The target is the death domain of human NF-κB1 p105, the precursor of the transcription factor subunit p50. The site is an exposed, proline-containing loop and the helices around it, and the binder is an antibody Fv.

Target sequence: QGDMKQLAEDVKLQLYKLLEIPDPDKNWATLAQKLGLGILNNAFRLSPAPSKTLMDNYEVSGGTVRELVEALRQMGYTEAIEVIQAAS

Starting Fv: VH: QVQLVESGGGVVQPGRSLRLSCAASGFTFSSYAMYWVRQAPGKGLEWVAVIPYDGSKKYHADSVKGRFTISRDNSKITLYLQMNSLRTEDTAVYYCARQKWSGSDAFDIWGQGTLVTVSS VL: DIVMTQSPLSLTVTPGEPASISCRSSQSLLHSHGTNYLDWYLQKPGQSPQVLIGYGSDRASGVPDRFSGSGSGTDFTLKISRVEAEDVGVYYCMQHLQRPYTFGPGTKVDIR

Structure prediction before any mutation:
Amino acid sequence: QGDMKQLAEDVKLQLYKLLEIPDPDKNWATLAQKLGLGILNNAFRLSPAPSKTLMDNYEVSGGTVRELVEALRQMGYTEAIEVIQAAS
Amino acid sequence: QVQLVESGGGVVQPGRSLRLSCAASGFTFSSYAMYWVRQAPGKGLEWVAVIPYDGSKKYHADSVKGRFTISRDNSKITLYLQMNSLRTEDTAVYYCARQKWSGSDAFDIWGQGTLVTVSS
Amino acid sequence: DIVMTQSPLSLTVTPGEPASISCRSSQSLLHSHGTNYLDWYLQKPGQSPQVLIGYGSDRASGVPDRFSGSGSGTDFTLKISRVEAEDVGVYYCMQHLQRPYTFGPGTKVDIR
């Protein structure tokens, strides 16, 4: 619910893998759009680790876990939500 | 160096089965989705199947659904295509390819292909 | 299924001259997150396909800058600013927005 620093590193690593899949509706680029970072998607895609780059940008910008879960809910990404909620 | 090498092609009669393998090297195989694409002699490219990094959800083209099964063994660093009930229209060179989610492109590495000929 | 078409299907170019290949899709390939799910591949004689352009316009690593991709939605173009002998082969566009992923019929490029 609070600061992104509250998520364990292994939870973040699980999230990165869940977002790096063939489904454009459940990938890191759609998450970026839902989090208001869609303008950066070309930069994220060109980075060696787009999910990590997205999440680091979100964390540095003061993003919250509550907002992350809501974005994942809007994507219909139940598995990703469960990973976050199991760790809390 | 990053490499994909297909094997298991050959000549078989209609109705028989073959299993193709795609051996990977030079990258972390378990981090990538993998594809099969085929090309009939003198024809264009046709997507056959995809499997995500963990093998959790397989997707096949309608032309092969129910007959072909994509699979992977991450511990053996190998992609497979089990081809059952083969038909003459399945005659093609079969390529494996990897899909990545970053950089300038999505399907950056392709194997050399293995020929499957289905004839009576 | 998303149908992909290409024009022309065959093209003969004088070395050093430009070439342009069009690809059209039956549905938009532009996802709501702003990315076009369209790639271009070259299959040189006797070889497997190799990627040239990803996501409509992004040149793949090692691909010369004489290759460029443009377009969005349903209409895409691959341009070669100065065709060289090594560019001979069949060029395919392919969509990977939704399954089944589909290829265009290919454009054969030869030199005079």

All structures and binding outcomes here are computed, and none has been checked by experiment. H: and L: mark heavy- and light-chain residues, target residues have no prefix, and numbering is sequential along each chain. Each trial is compared with the parent sequence, meaning the best design so far.

## Trial 1: H:G103->L

H:G103 in CDR-H3 makes a backbone-to-backbone hydrogen bond with R45. The mutation has essentially no effect on predicted binding and is not kept. Leucine preserves that bond and rests against L46, S47 and P48, while H:W101 picks up N27, W28 and R45. The contacts don't explain why this extra packing earns nothing.

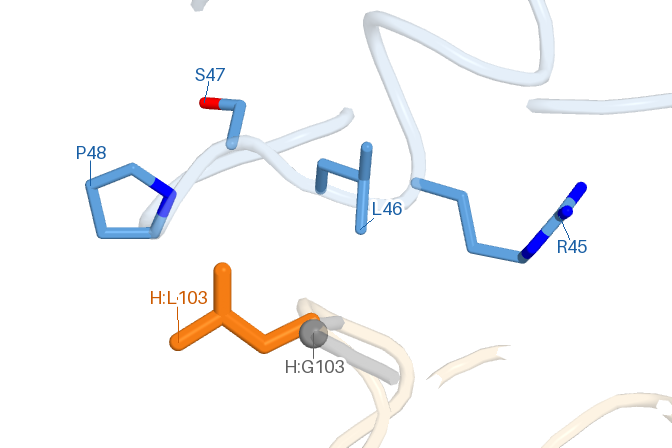
H:G103->L beside R45, L46, S47 and P48, with the old side chain gray, the new one orange and target residues blue. Each close-up shows one of several predicted models, with close polar atoms joined by dashes; the text follows the consensus of the predictions, so the two can differ.

## Trial 2: L:H33->N

L:H33 lies against A29, T30 and Q33, and its backbone hydrogen-bonds to N41. Asparagine at this CDR-L1 position is predicted to favor binding and enters the parent sequence. It gives up Q33, retains the other contacts and adds a hydrogen bond to T30, which L:H31 now touches too. The compact amide probably suits the threonine hydroxyl better than the ring does.

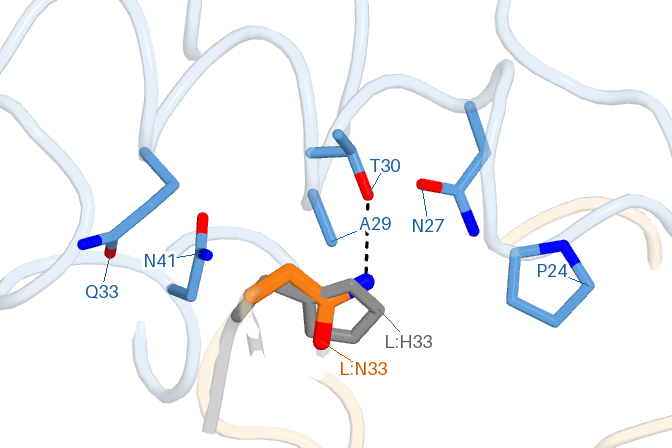
L:H33->N with A29, T30, Q33 and N41.

## Trial 3: L:T35->Y

L:T35 in CDR-L1 only grazes A29 and R45. With tyrosine here, the target is expected to find the Fv much the same partner, so the parent sequence stands. The ring meets W28, A29, N41 and R45, and the residue hydrogen-bonds to N42 and the backbones of N41 and N42. Meanwhile H:W101 trades its packing on E20, I21 and P22 for a hydrogen bond to E20, which may offset the gain.

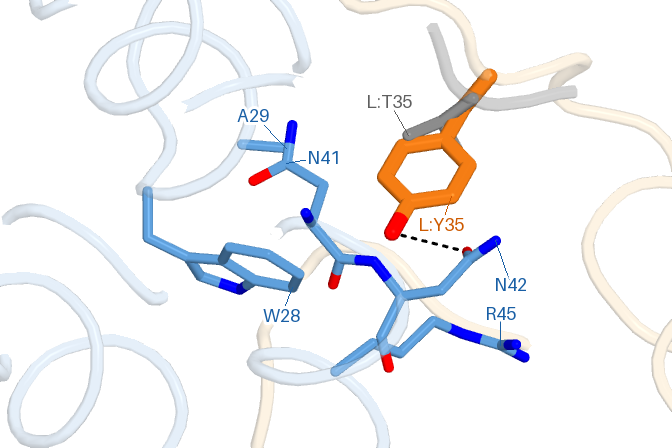
L:T35->Y among W28, A29, N41, N42 and R45.

## Trial 4: H:S102->I + L:T35->M

H:S102 in CDR-H3 hydrogen-bonds to the P48 backbone and touches P50, while L:T35 skims A29 and R45. According to the prediction, this variant binds worse than the parent sequence, and it is dropped. Isoleucine contacts E20, P48, A49 and P50, and methionine reaches W28 and A29. The serine's hydrogen bond disappears, as does the one from H:G103 to R45. Exchanging polar bonds for greasy bulk may be the cost, but neither mutation is tested alone.

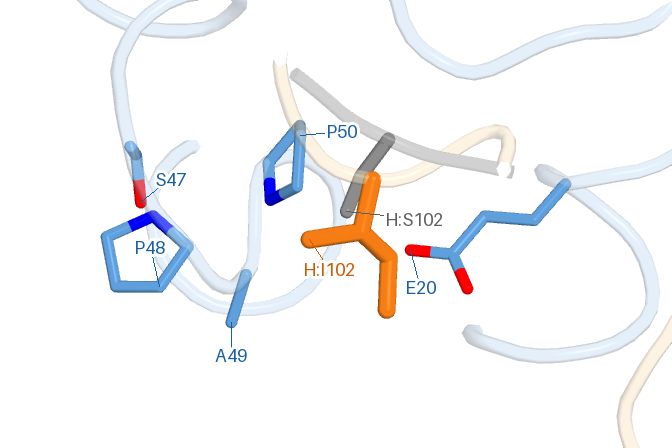
H:S102->I with E20, S47, P48, A49 and P50.

## Trial 5: H:G103->D

Aspartate replaces the glycine whose backbone bonds to that of R45. The variant's modelled grip is about as tight as before, and glycine stays. Aspartate hydrogen-bonds to N27 and touches N27 and W28, but the R45 bond goes. H:W101 shifts from I21 and P22 toward P48 and A49, and H:S102 leaves P50. CDR-H3 seems to swap one arrangement for another of similar value.

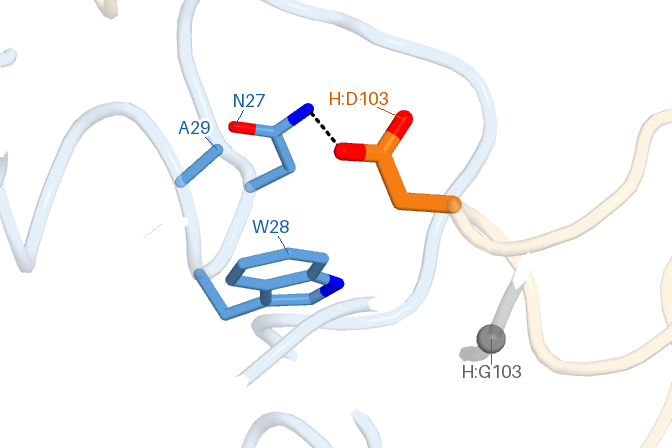
H:G103->D near N27, W28 and A29, with the old binder laid onto the new pose.

## Trial 6: L:Y37->F

L:Y37 in CDR-L1 sits against P24 and hydrogen-bonds to N27. The mutation greatly weakens predicted binding and is rejected. No reliable pose emerges, so new contacts cannot be read. Since phenylalanine lacks only the hydroxyl, the bond to N27 is probably an important anchor.

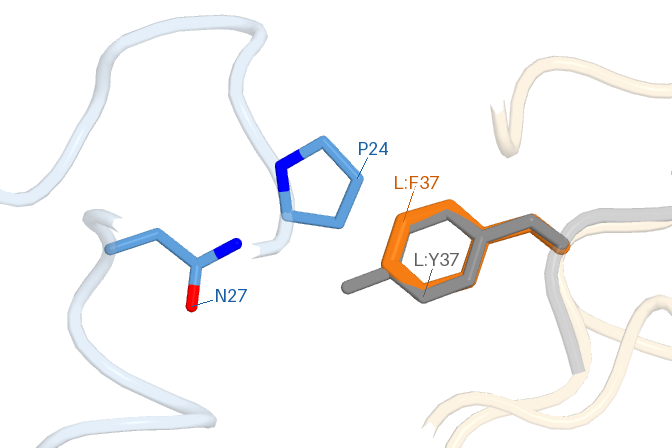
L:Y37->F with P24 and N27.

## Trial 7: L:T35->F + L:G54->S

L:T35 makes only glancing contact with A29 and R45, and the framework residue L:G54 has no consistent target contact. Together the mutations favor binding in the model, and both join the parent sequence. Phenylalanine nestles against W28, A29, N41, N42 and R45, while serine stays off the target. H:W101 loses I21 and P22, and H:G103 loses its R45 bond.

It is tempting to credit the ring for covering an underused patch. However, tyrosine covers the same patch without a net gain, so either the missing hydroxyl or an indirect effect of the serine could make the difference.

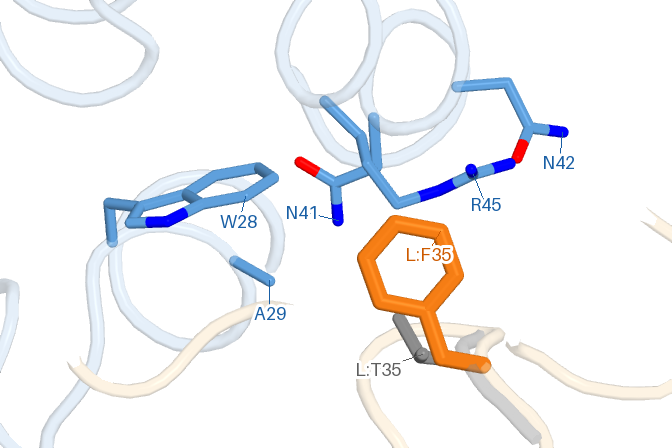
L:T35->F among W28, A29, N41, N42 and R45.

## Trial 8: L:Y37->G

Glycine removes both the ring that rests on P24 and the hydroxyl that bonds to N27. The target is predicted to find this Fv a far looser partner, and tyrosine is retained. The model cannot place the complex with confidence. Taken with the phenylalanine result, this suggests the position needs a hydrogen-bonding group held at tyrosine's reach.

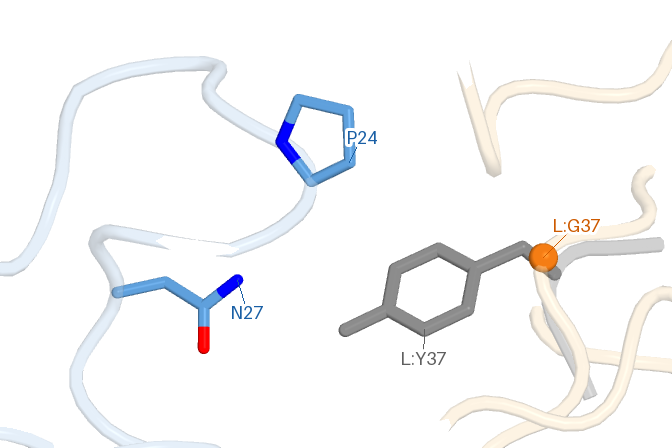
L:Y37->G with P24 and N27.

## Trial 9: H:P52->M

H:P52 in CDR-H2 just brushes P22. By the prediction, the methionine variant binds about as well as the parent sequence and is not adopted. Methionine settles onto P22, as does H:Q99. Nearby, H:Y53 hydrogen-bonds to the K17 backbone and H:D54 forms a salt bridge with K17. The cost of ordering a flexible side chain might cancel these gains, though the contacts alone don't say.

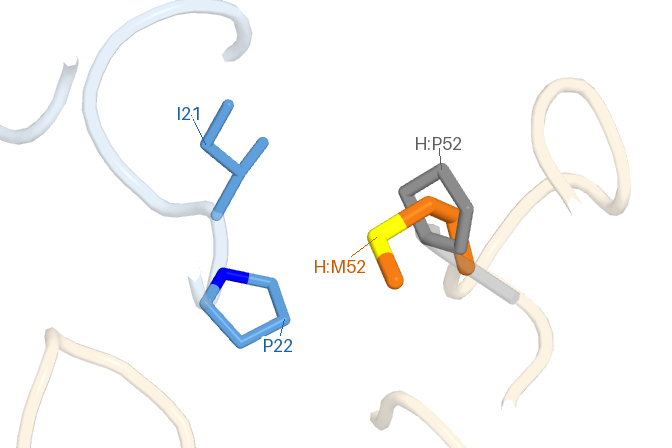
H:P52->M beside I21 and P22.

## Trial 10: L:H31->F

L:H31 in CDR-L1 touches P24 and T30 and hydrogen-bonds to D25 and the P24 backbone. With phenylalanine, the computed grip is far looser than before, so histidine stays. The resulting pose is too uncertain to interpret. Phenylalanine is aromatic but has no ring nitrogens, so the likely problem is the loss of hydrogen bonds to this acidic loop.

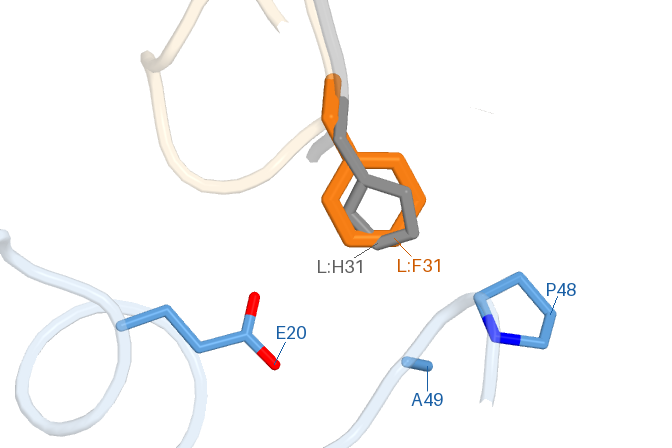
L:H31->F with E20, P48 and A49, the old binder laid onto the new pose.

## Trial 11: H:P52->G

This mutation removes the proline ring that lightly touches P22. It has no appreciable effect on predicted binding, and the parent sequence is unchanged. Glycine makes no lasting contact, but H:Y53 gains I21 and a hydrogen bond to the K17 backbone, and H:Q99 reaches P22. Proline apparently contributes little that its neighbors cannot replace.

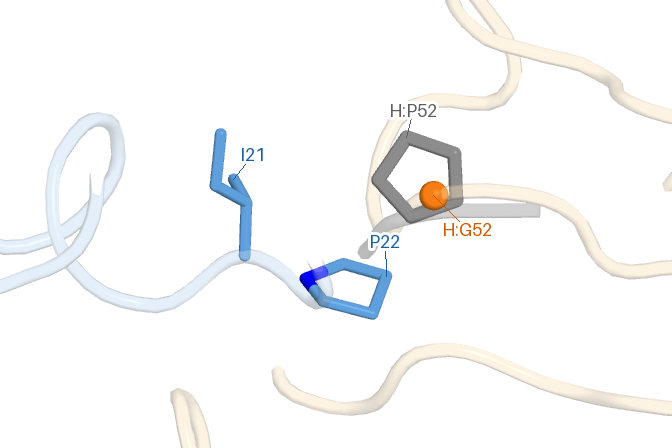
H:P52->G beside I21 and P22.

## Trial 12: H:P52->W

The same proline, with its marginal contact to P22, now becomes tryptophan. This CDR-H2 mutation is predicted to favor binding and is carried forward. The indole covers both I21 and P22, while H:Y53 gains I21 and L:L97 gains P24. A broad, rigid ring plausibly suits this hydrophobic pair, whereas methionine reaches only P22 and glycine reaches neither.

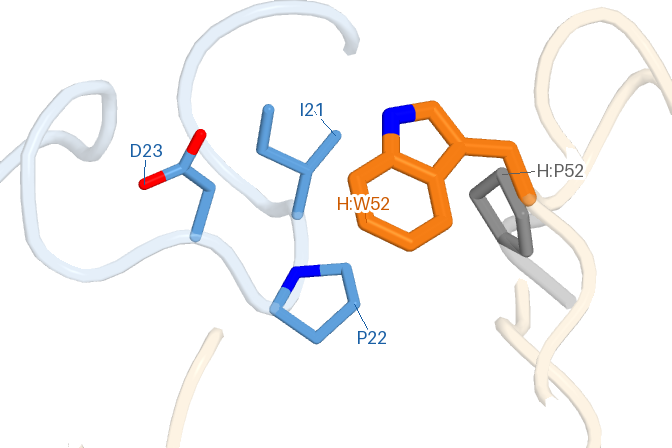
H:P52->W beside I21, P22 and D23.

## Trial 13: H:S104->W + L:N33->I

H:S104 in CDR-H3 has no stable target contact. L:N33 touches A29 and T30, hydrogen-bonds to T30, and bonds to N41 through its backbone. With both mutations, the target is expected to find the Fv a much looser partner, and neither is kept. There is no trustworthy pose to inspect. Isoleucine cannot make the side-chain bond to T30, and tryptophan may crowd CDR-H3, but their effects cannot be separated.

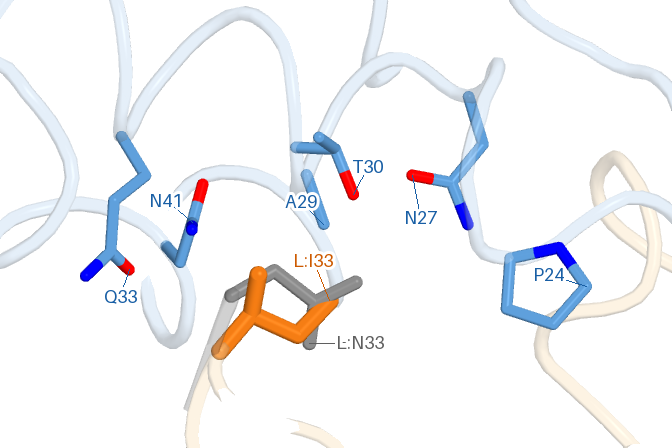
L:N33->I with A29, T30, Q33 and N41.

## Trial 14: H:W101->E

In the current parent sequence, H:W101 of CDR-H3 only skims E20 and P48. According to the prediction, the glutamate variant binds much like the parent sequence, which stays in place. Glutamate hardly reaches E20. Elsewhere H:Y35 meets P22, H:Q99 bonds to the E20 backbone and H:S104 touches W28, while L:L97 leaves P24 and H:K57 moves away from the like-charged K26. Tolerance of so drastic a swap suggests that this position is peripheral here.

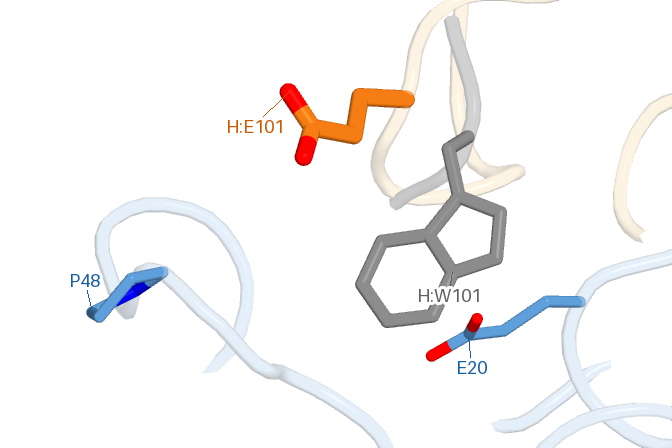
H:W101->E near E20 and P48.

## The resulting design

The best design comes from trial 12 and carries H:P52->W + L:H33->N + L:T35->F + L:G54->S. It is predicted to bind far better than the start, with a confidently modelled interface.

Final Fv: VH: QVQLVESGGGVVQPGRSLRLSCAASGFTFSSYAMYWVRQAPGKGLEWVAVIWYDGSKKYHADSVKGRFTISRDNSKITLYLQMNSLRTEDTAVYYCARQKWSGSDAFDIWGQGTLVTVSS VL: DIVMTQSPLSLTVTPGEPASISCRSSQSLLHSNGFNYLDWYLQKPGQSPQVLISYGSDRASGVPDRFSGSGSGTDFTLKISRVEAEDVGVYYCMQHLQRPYTFGPGTKVDIR

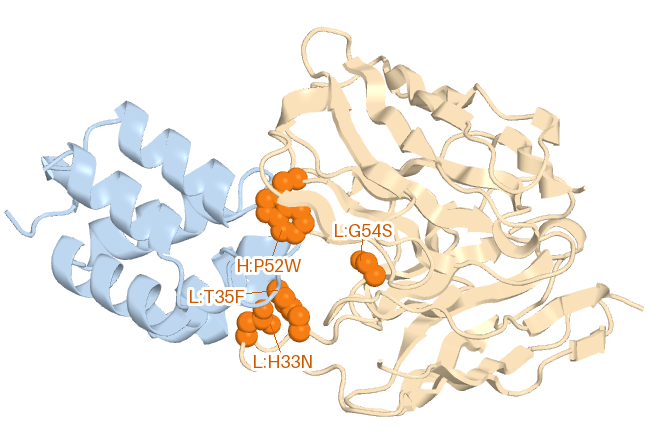
The whole final complex, with the target pale blue, the binder pale orange and side chains that differ from the start as orange spheres.

The predictions favor a binder that meets the P24 to T30 stretch with precise polar groups from CDR-L1: histidine at L:31 for P24 and D25, tyrosine at L:37 for N27, and asparagine at L:33 for T30. Around these they favor aromatic packing, with tryptophan at H:52 over I21 and P22, and phenylalanine at L:35 against W28 and its neighbors, the latter supported only alongside serine at L:54. L:Y55 and L:D58 hold R45 in the model, though neither is varied.

The main thing to avoid is replacing a hydrogen-bonding side chain with a nonpolar one, since every variant that does so at L:31, L:33, L:37 or H:102 is predicted to bind worse, alone or in a pair. H:101 and H:103 tolerate the substitutions tried without rewarding them, so extra contacts alone are not a reason to expect tighter binding.